# Mutating a minibinder against a bacterial MoaD/ThiS family protein

The target was a bacterial MoaD/ThiS family protein.

Target sequence: MESNWDGSASPFQKERKLAHVTLPRSLSEKVEGELELEVDARNVRALIRALDLRFPGIGEILSGQTAVAIDGEILSEAGIEPLSAQSEVHFLPRVGGG

Starting binder sequence: SSEEEEKELVKRLKRDKKLIEKAVGLAAESESKEDIAFILSFLKLNFKKAKAYFAKFEDSEKYADDIDEVERRFKNGISFLEYLIAQ

Folding the sequences together gives this model.
Amino acid sequence: MESNWDGSASPFQKERKLAHVTLPRSLSEKVEGELELEVDARNVRALIRALDLRFPGIGEILSGQTAVAIDGEILSEAGIEPLSAQSEVHFLPRVGGG
Amino acid sequence: SSEEEEKELVKRLKRDKKLIEKAVGLAAESESKEDIAFILSFLKLNFKKAKAYFAKFEDSEKYADDIDEVERRFKNGISFLEYLIAQ
């Protein structure tokens, strides 16, 4: 009879590829106060879609009113930019108005 | 190893100069002190990371001036954003 691994968690549990996302406080109402999130997404477009699914309407704001920074690099064209395990993503406000 | 480390340092210096310029630009166009404060926090975080990274090259005479310039740009950008928040 097989028992795999004695029921313990895999030694590779840290292989999940969660992006660490930090949002400005001006978005607090849209995200119900969750300004720091871990999101499983392979690129920035997927990340924004995941956030929009969770907080309807935020995707338009993130796509049109922020500049995306990944690990300290502020991107000119962010949509297809890949994310790696524990990528640090900041959505920097870029609007001169409301 | 040394050649690879130099290539990464050069990329990092270039990245940090651009990060500072873009962050300051975003803050300068903002009408919201709360948003400027968020950008300031982002800039301070990256300055802390940069100083930690640059410490690995404390013995480098070749890049000492470039590192000093980037650190000075971080400090100037931070001071400017603090000024914007103050009025």

Every structure and binding outcome here came from computational prediction, not from measurement.

## Step 1: L26H

L26, in the binder's first helix, rested against target L92 and R94. In the L26H variant, predicted recognition of the target was far poorer than in the starting design, which remained the baseline. The variant could not be placed reliably on the target. A polar imidazole was probably a poor substitute for leucine beside the hydrophobic target L92.

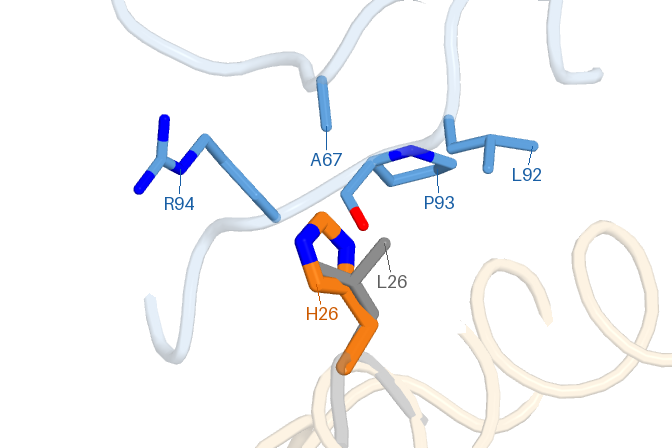
L26H overlaid on the earlier pose near target A67, L92, P93 and R94, with the old side chain gray, the new one orange and target residues blue. In every panel, a dashed line is a polar contact in that particular model; the discussion ignores those that don't recur across predictions.

## Step 2: E29I+K49Y

Binder loop residue E29 grazed target V95, while K49, in the second helix, formed a salt bridge with target E88. The E29I+K49Y variant was predicted to bind much less avidly than the baseline and was dropped. No dependable binding mode emerged. Tyrosine cannot replace lysine's positive charge, which suggests one cause, but neither mutation was tested alone.

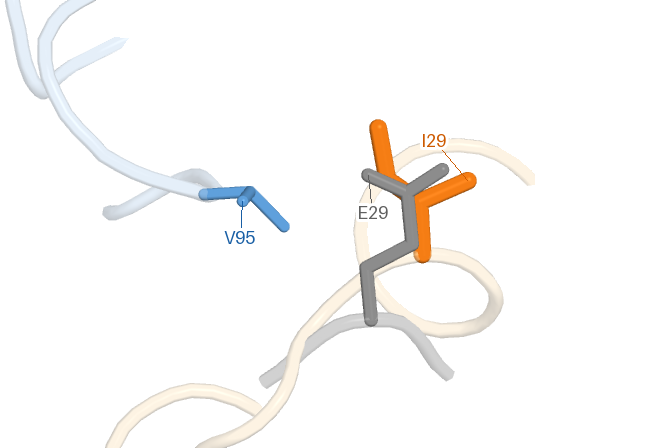
E29I beside target V95.

## Step 3: L19A

L19, in the binder's first helix, lay against target G72. In this binder, L19A boosted predicted binding, and the variant became the baseline. A19 only brushed target G72 and I74. Elsewhere, binder K22 gained a hydrogen bond to target S76, and binder F42 gained contact with target G72 as binder R15 lost it. The smaller side chain may have let the helices settle more comfortably against the target.

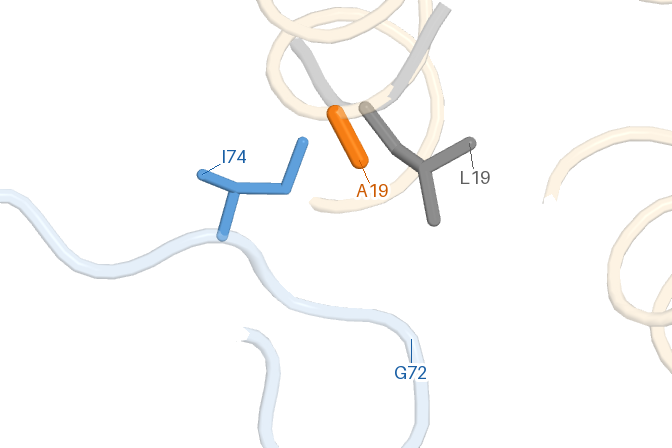
L19A beside target G72 and I74.

## Step 4: F38D

F38, in the binder's second helix, covered target T22, L23, P24, L92 and P93. As modelled, F38D in the binder left binding essentially as it was, and the mutation was not kept. D38 still touched target P24 and P93, and it engaged target R25 through a salt bridge and a backbone hydrogen bond. Binder I39 also reached target P93. These gains apparently offset the lost aromatic packing.

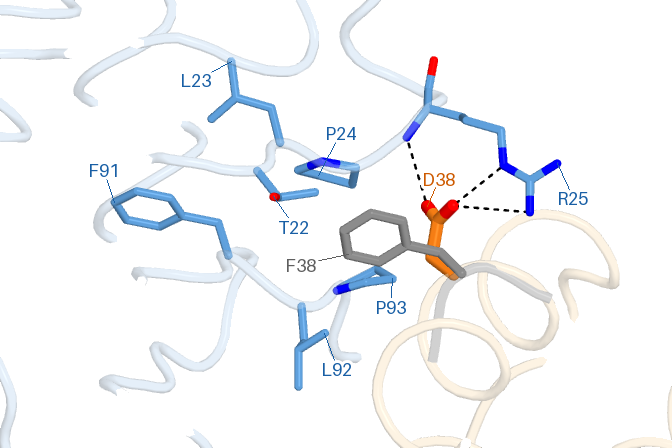
F38D among target T22, L23, P24, R25, L92 and P93.

## Step 5: S30D+E34L

Binder loop residue S30 lightly touched target V95, and E34, in the second helix, leaned on target R25. In the S30D+E34L variant, computed recognition was far poorer than in the baseline, so both mutations were discarded. The position of the binder became uncertain. Adding a charge beside a valine or removing an acid beside an arginine could each have been costly.

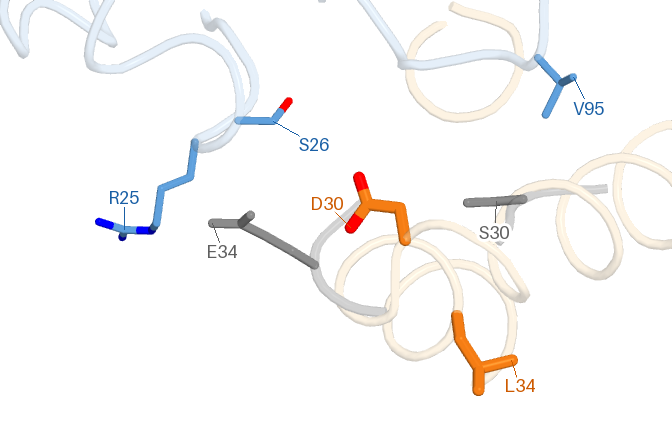
S30D+E34L overlaid on the earlier pose near target R25, S26 and V95.

## Step 6: A19L+F38L

Binder A19 skimmed target G72 and I74, while F38 spanned target T22, L23, P24, L92 and P93. The A19L+F38L variant was expected to bind far less avidly than the baseline and was set aside. It had no well-defined placement on the target. Restoring L19 undid the favorable mutation of step 3, although the leucine at binder position 38 may have added to the loss.

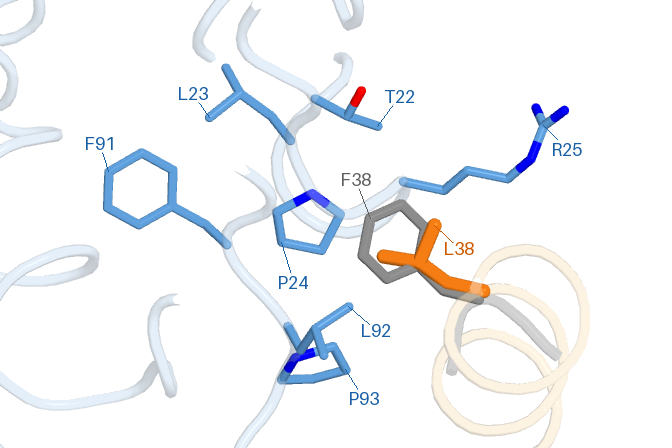
F38L among target T22, L23, P24, R25, L92 and P93.

## Step 7: S60N

S60 sat in a binder loop and made no persistent contact with the target. In this binder, S60N did not appreciably alter predicted binding, and the baseline kept its serine. N60 also stayed clear of the target, as might be expected of a polar exchange away from the interface.

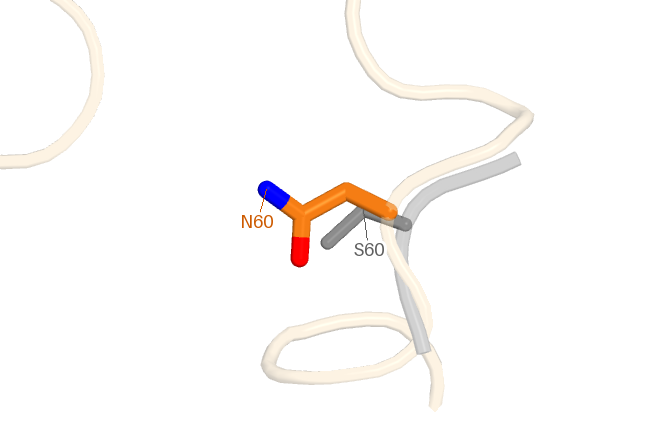
S60N, with no target residue close enough to be drawn.

## Step 8: K22M

K22, in the binder's first helix, lay along target I74 and hydrogen-bonded to its backbone and to target S76. By prediction, K22M in the binder left binding about the same, so the lysine stayed. M22 retained the contact with target I74 but made neither hydrogen bond. This suggested that the long nonpolar stretch common to both side chains mattered more than lysine's charged tip.

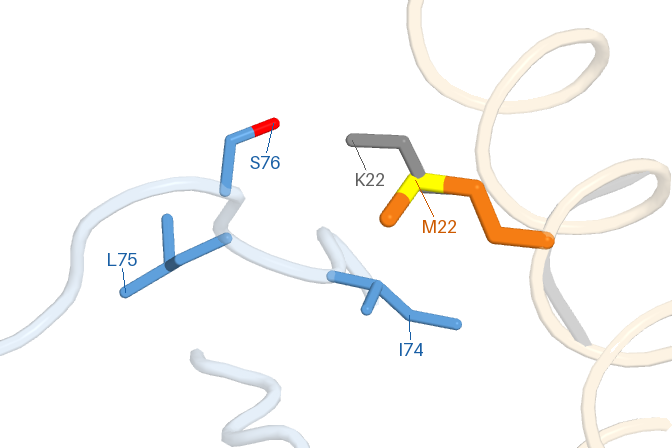
K22M beside target I74, L75 and S76.

## Step 9: R15G+E34P

R15, in the binder's first helix, contacted target E73 and formed a salt bridge with it, while binder E34 lay against target R25. In the R15G+E34P variant, modelled recognition fell far below that of the baseline, and neither mutation was retained. No reliable complex was obtained. Both mutations removed a charge facing an opposite one, and both glycine and proline can destabilize helices, so the cause could not be singled out.

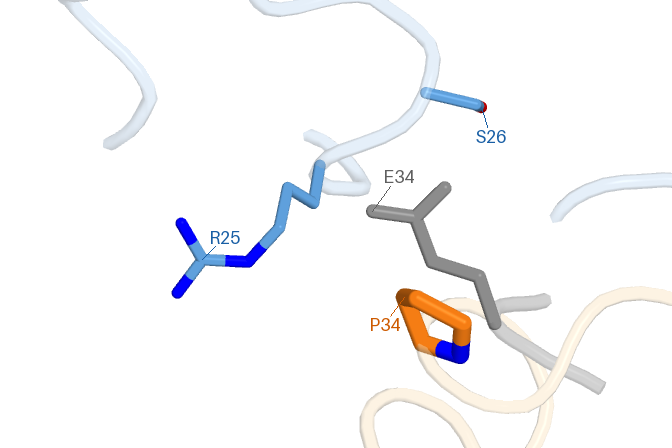
E34P near target R25 and S26.

## Step 10: F42Y

F42, in the binder's second helix, nestled among target A69, G72, I74, H90 and L92. The F42Y variant was predicted to bind far less avidly than the baseline and was rejected. Its placement on the target was unresolved. The site probably fitted phenylalanine closely, leaving no room or hydrogen-bond partner for an added hydroxyl.

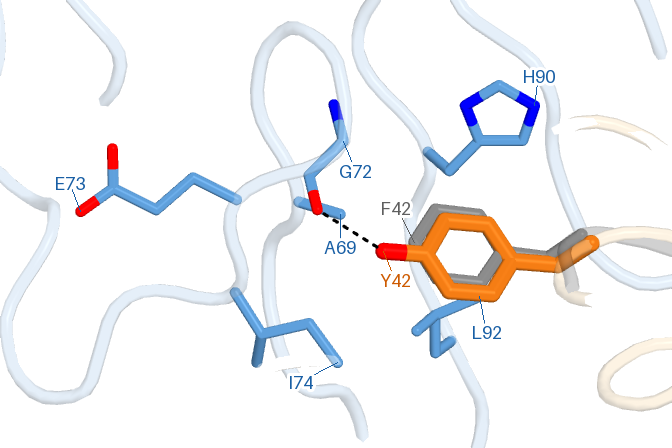
F42Y among target A69, G72, I74, H90 and L92.

## Step 11: F38T

Binder F38 still lay across target T22, L23, P24, L92 and P93. In this binder, F38T made little difference to computed binding and was not adopted. T38 touched target P24 and P93 and hydrogen-bonded to the backbone of target R25. Binder S41 also hydrogen-bonded to that arginine, while binder E34 reached target S26 and binder I39 reached target P93. As with aspartate, new contacts seemed to compensate for the missing ring.

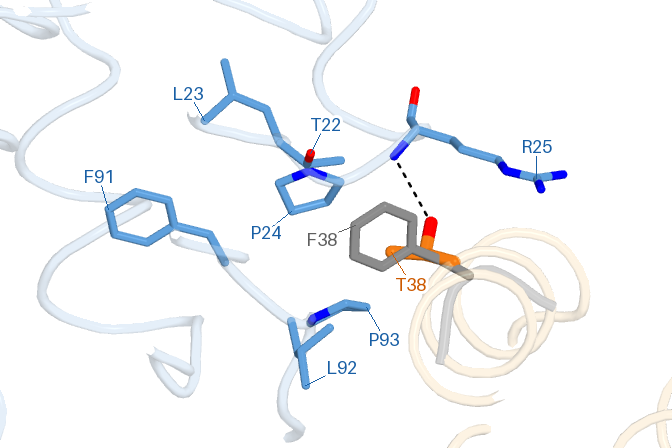
F38T among target T22, L23, P24, R25, L92 and P93.

## Step 12: F38L+L45T

In the binder's second helix, F38 covered target T22, L23, P24, L92 and P93, and L45 just reached target H90. In the prediction, F38L+L45T in the binder greatly weakened binding, and the baseline was unchanged. L38 kept target T22, P24 and L92 but lost L23 and P93. T45 made no lasting contact, and binder K22 lost its hydrogen bond to target S76. Leucine may have surrendered packing without the polar compensation of aspartate or threonine, though L45T could also have been responsible.

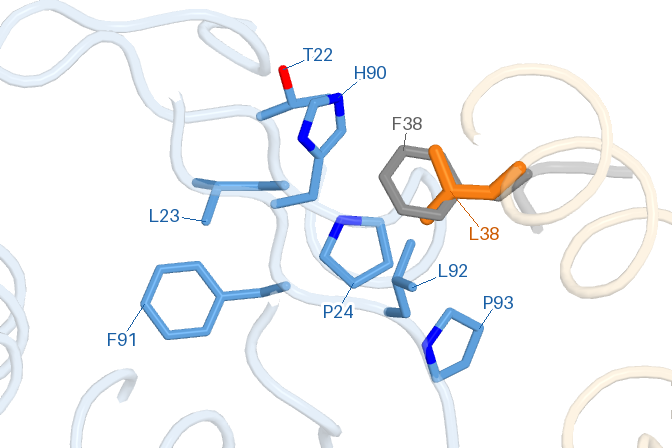
F38L among target T22, L23, P24, H90, L92 and P93.

## Step 13: D35T

D35, early in the binder's second helix, rested on target P93. In the D35T variant, predicted recognition was much poorer than in the baseline, so the aspartate was kept. The variant found no convincing position on the target. The contact with target P93 did not readily explain so large a loss, although aspartate often helps stabilize the start of a helix.

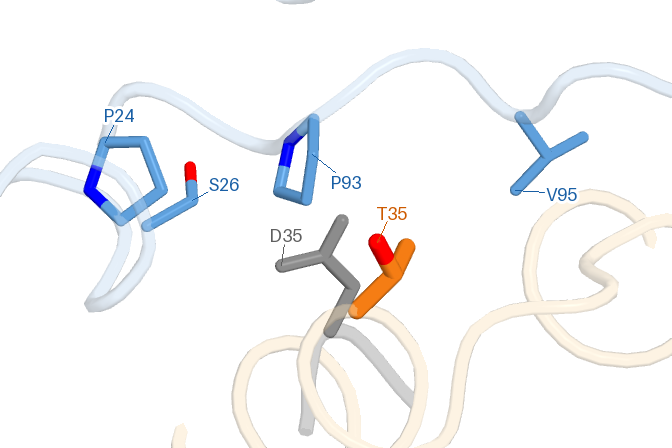
D35T near target P24, S26, P93 and V95.

## Step 14: F42L

Binder F42 occupied the patch formed by target A69, G72, I74, H90 and L92. The F42L variant was expected to bind much less avidly than the baseline and was not carried forward. No trustworthy arrangement of the complex emerged. Leucine is hydrophobic too, but its shorter, branched shape probably could not fill the space of a flat ring.

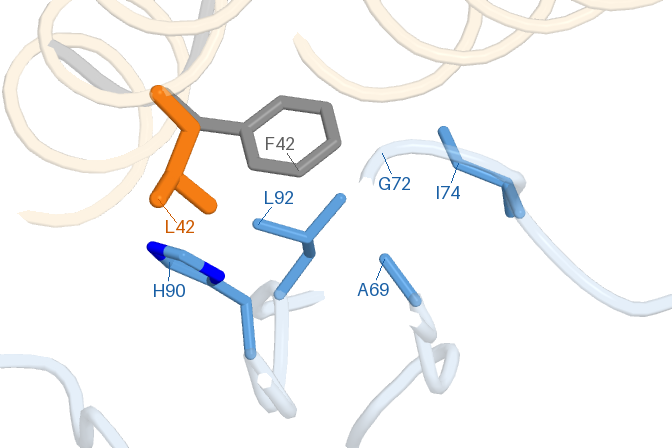
F42L overlaid on the earlier pose near target A69, G72, I74, H90 and L92.

## Step 15: F42M

Binder F42 again started from its contacts with target A69, G72, I74, H90 and L92. In this binder, F42M sharply reduced modelled binding and was discarded. The binding mode was again uncertain. Together with tyrosine and leucine, the flexible methionine suggested that this site needed phenylalanine's particular shape as well as its hydrophobicity.

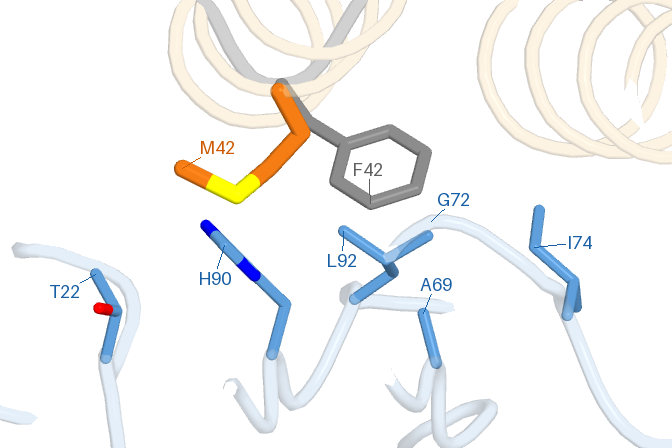
F42M overlaid on the earlier pose near target T22, A69, G72, I74, H90 and L92.

## Step 16: E29P

E29, in the loop between the binder's first and second helices, made only glancing contact with target V95. As computed, E29P in the binder strengthened binding, and the variant became the baseline. P29 sat more fully against target V95. Its nonpolar ring probably suited valine better than a carboxylate did, and it may also have stiffened the loop.

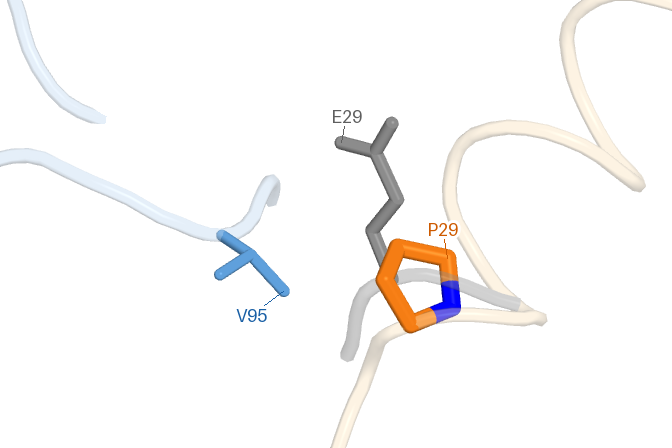
E29P beside target V95.

## Step 17: S30L+F38D

Binder S30 grazed target V95, while F38 covered target T22, L23, P24, L92 and P93. In the S30L+F38D variant, predicted recognition improved over the baseline, and both mutations were kept. L30 lay against target R94 and V95. D38 touched target P24, R25 and P93, again forming the salt bridge and backbone hydrogen bond with R25. Binder R15 lost a hydrogen bond to the backbone of target D71, and binder K22 lost its bond to target S76. Added loop packing was a plausible contributor, since F38D had been neutral in step 4, but that baseline lacked P29 and S30L was never tested alone.

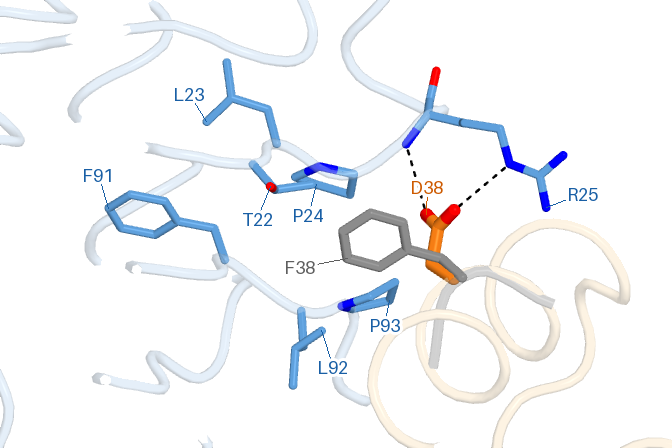
F38D among target T22, L23, P24, R25, L92 and P93.

## The resulting design and what the target favored

The best design carried L19A+E29P+S30L+F38D. It was predicted to bind far better than the starting design, with a confidently modelled interface.

Final binder sequence: SSEEEEKELVKRLKRDKKAIEKAVGLAAPLESKEDIADILSFLKLNFKKAKAYFAKFEDSEKYADDIDEVERRFKNGISFLEYLIAQ

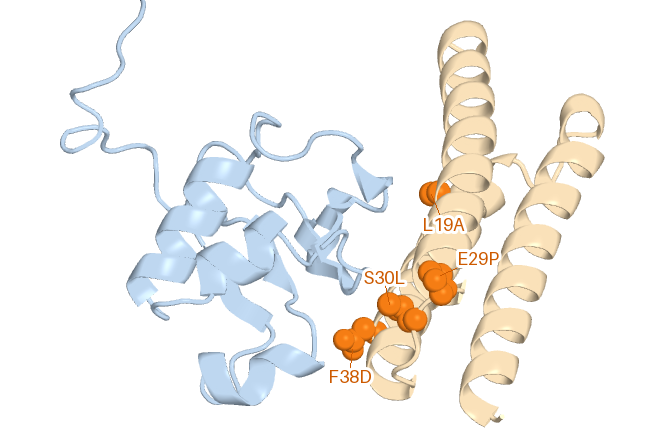
The whole final complex, with the target pale blue, the binder pale orange and side chains that differ from the start as orange spheres.

The predictions favored a hydrophobic center, with binder F42 against target A69, G72, I74, H90 and L92, and binder L26 against target A67, I74 and L92. They also favored a small residue at binder position 19 near target G72, and nonpolar loop residues, P29 and L30, beside target V95.

Around this center, the favored design kept binder R15 by target E73, binder K49 paired with target E88, and binder E34 by target R25, though none was mutated alone. Binder position 38 accepted either an aromatic ring or a small polar residue able to engage target R25. Position 22 accepted lysine or methionine along target I74.

The predictions argued against tyrosine, leucine or methionine at binder position 42, histidine at 26 and threonine at 35. Leucine at binder position 38 also warranted caution, although it appeared only alongside other mutations.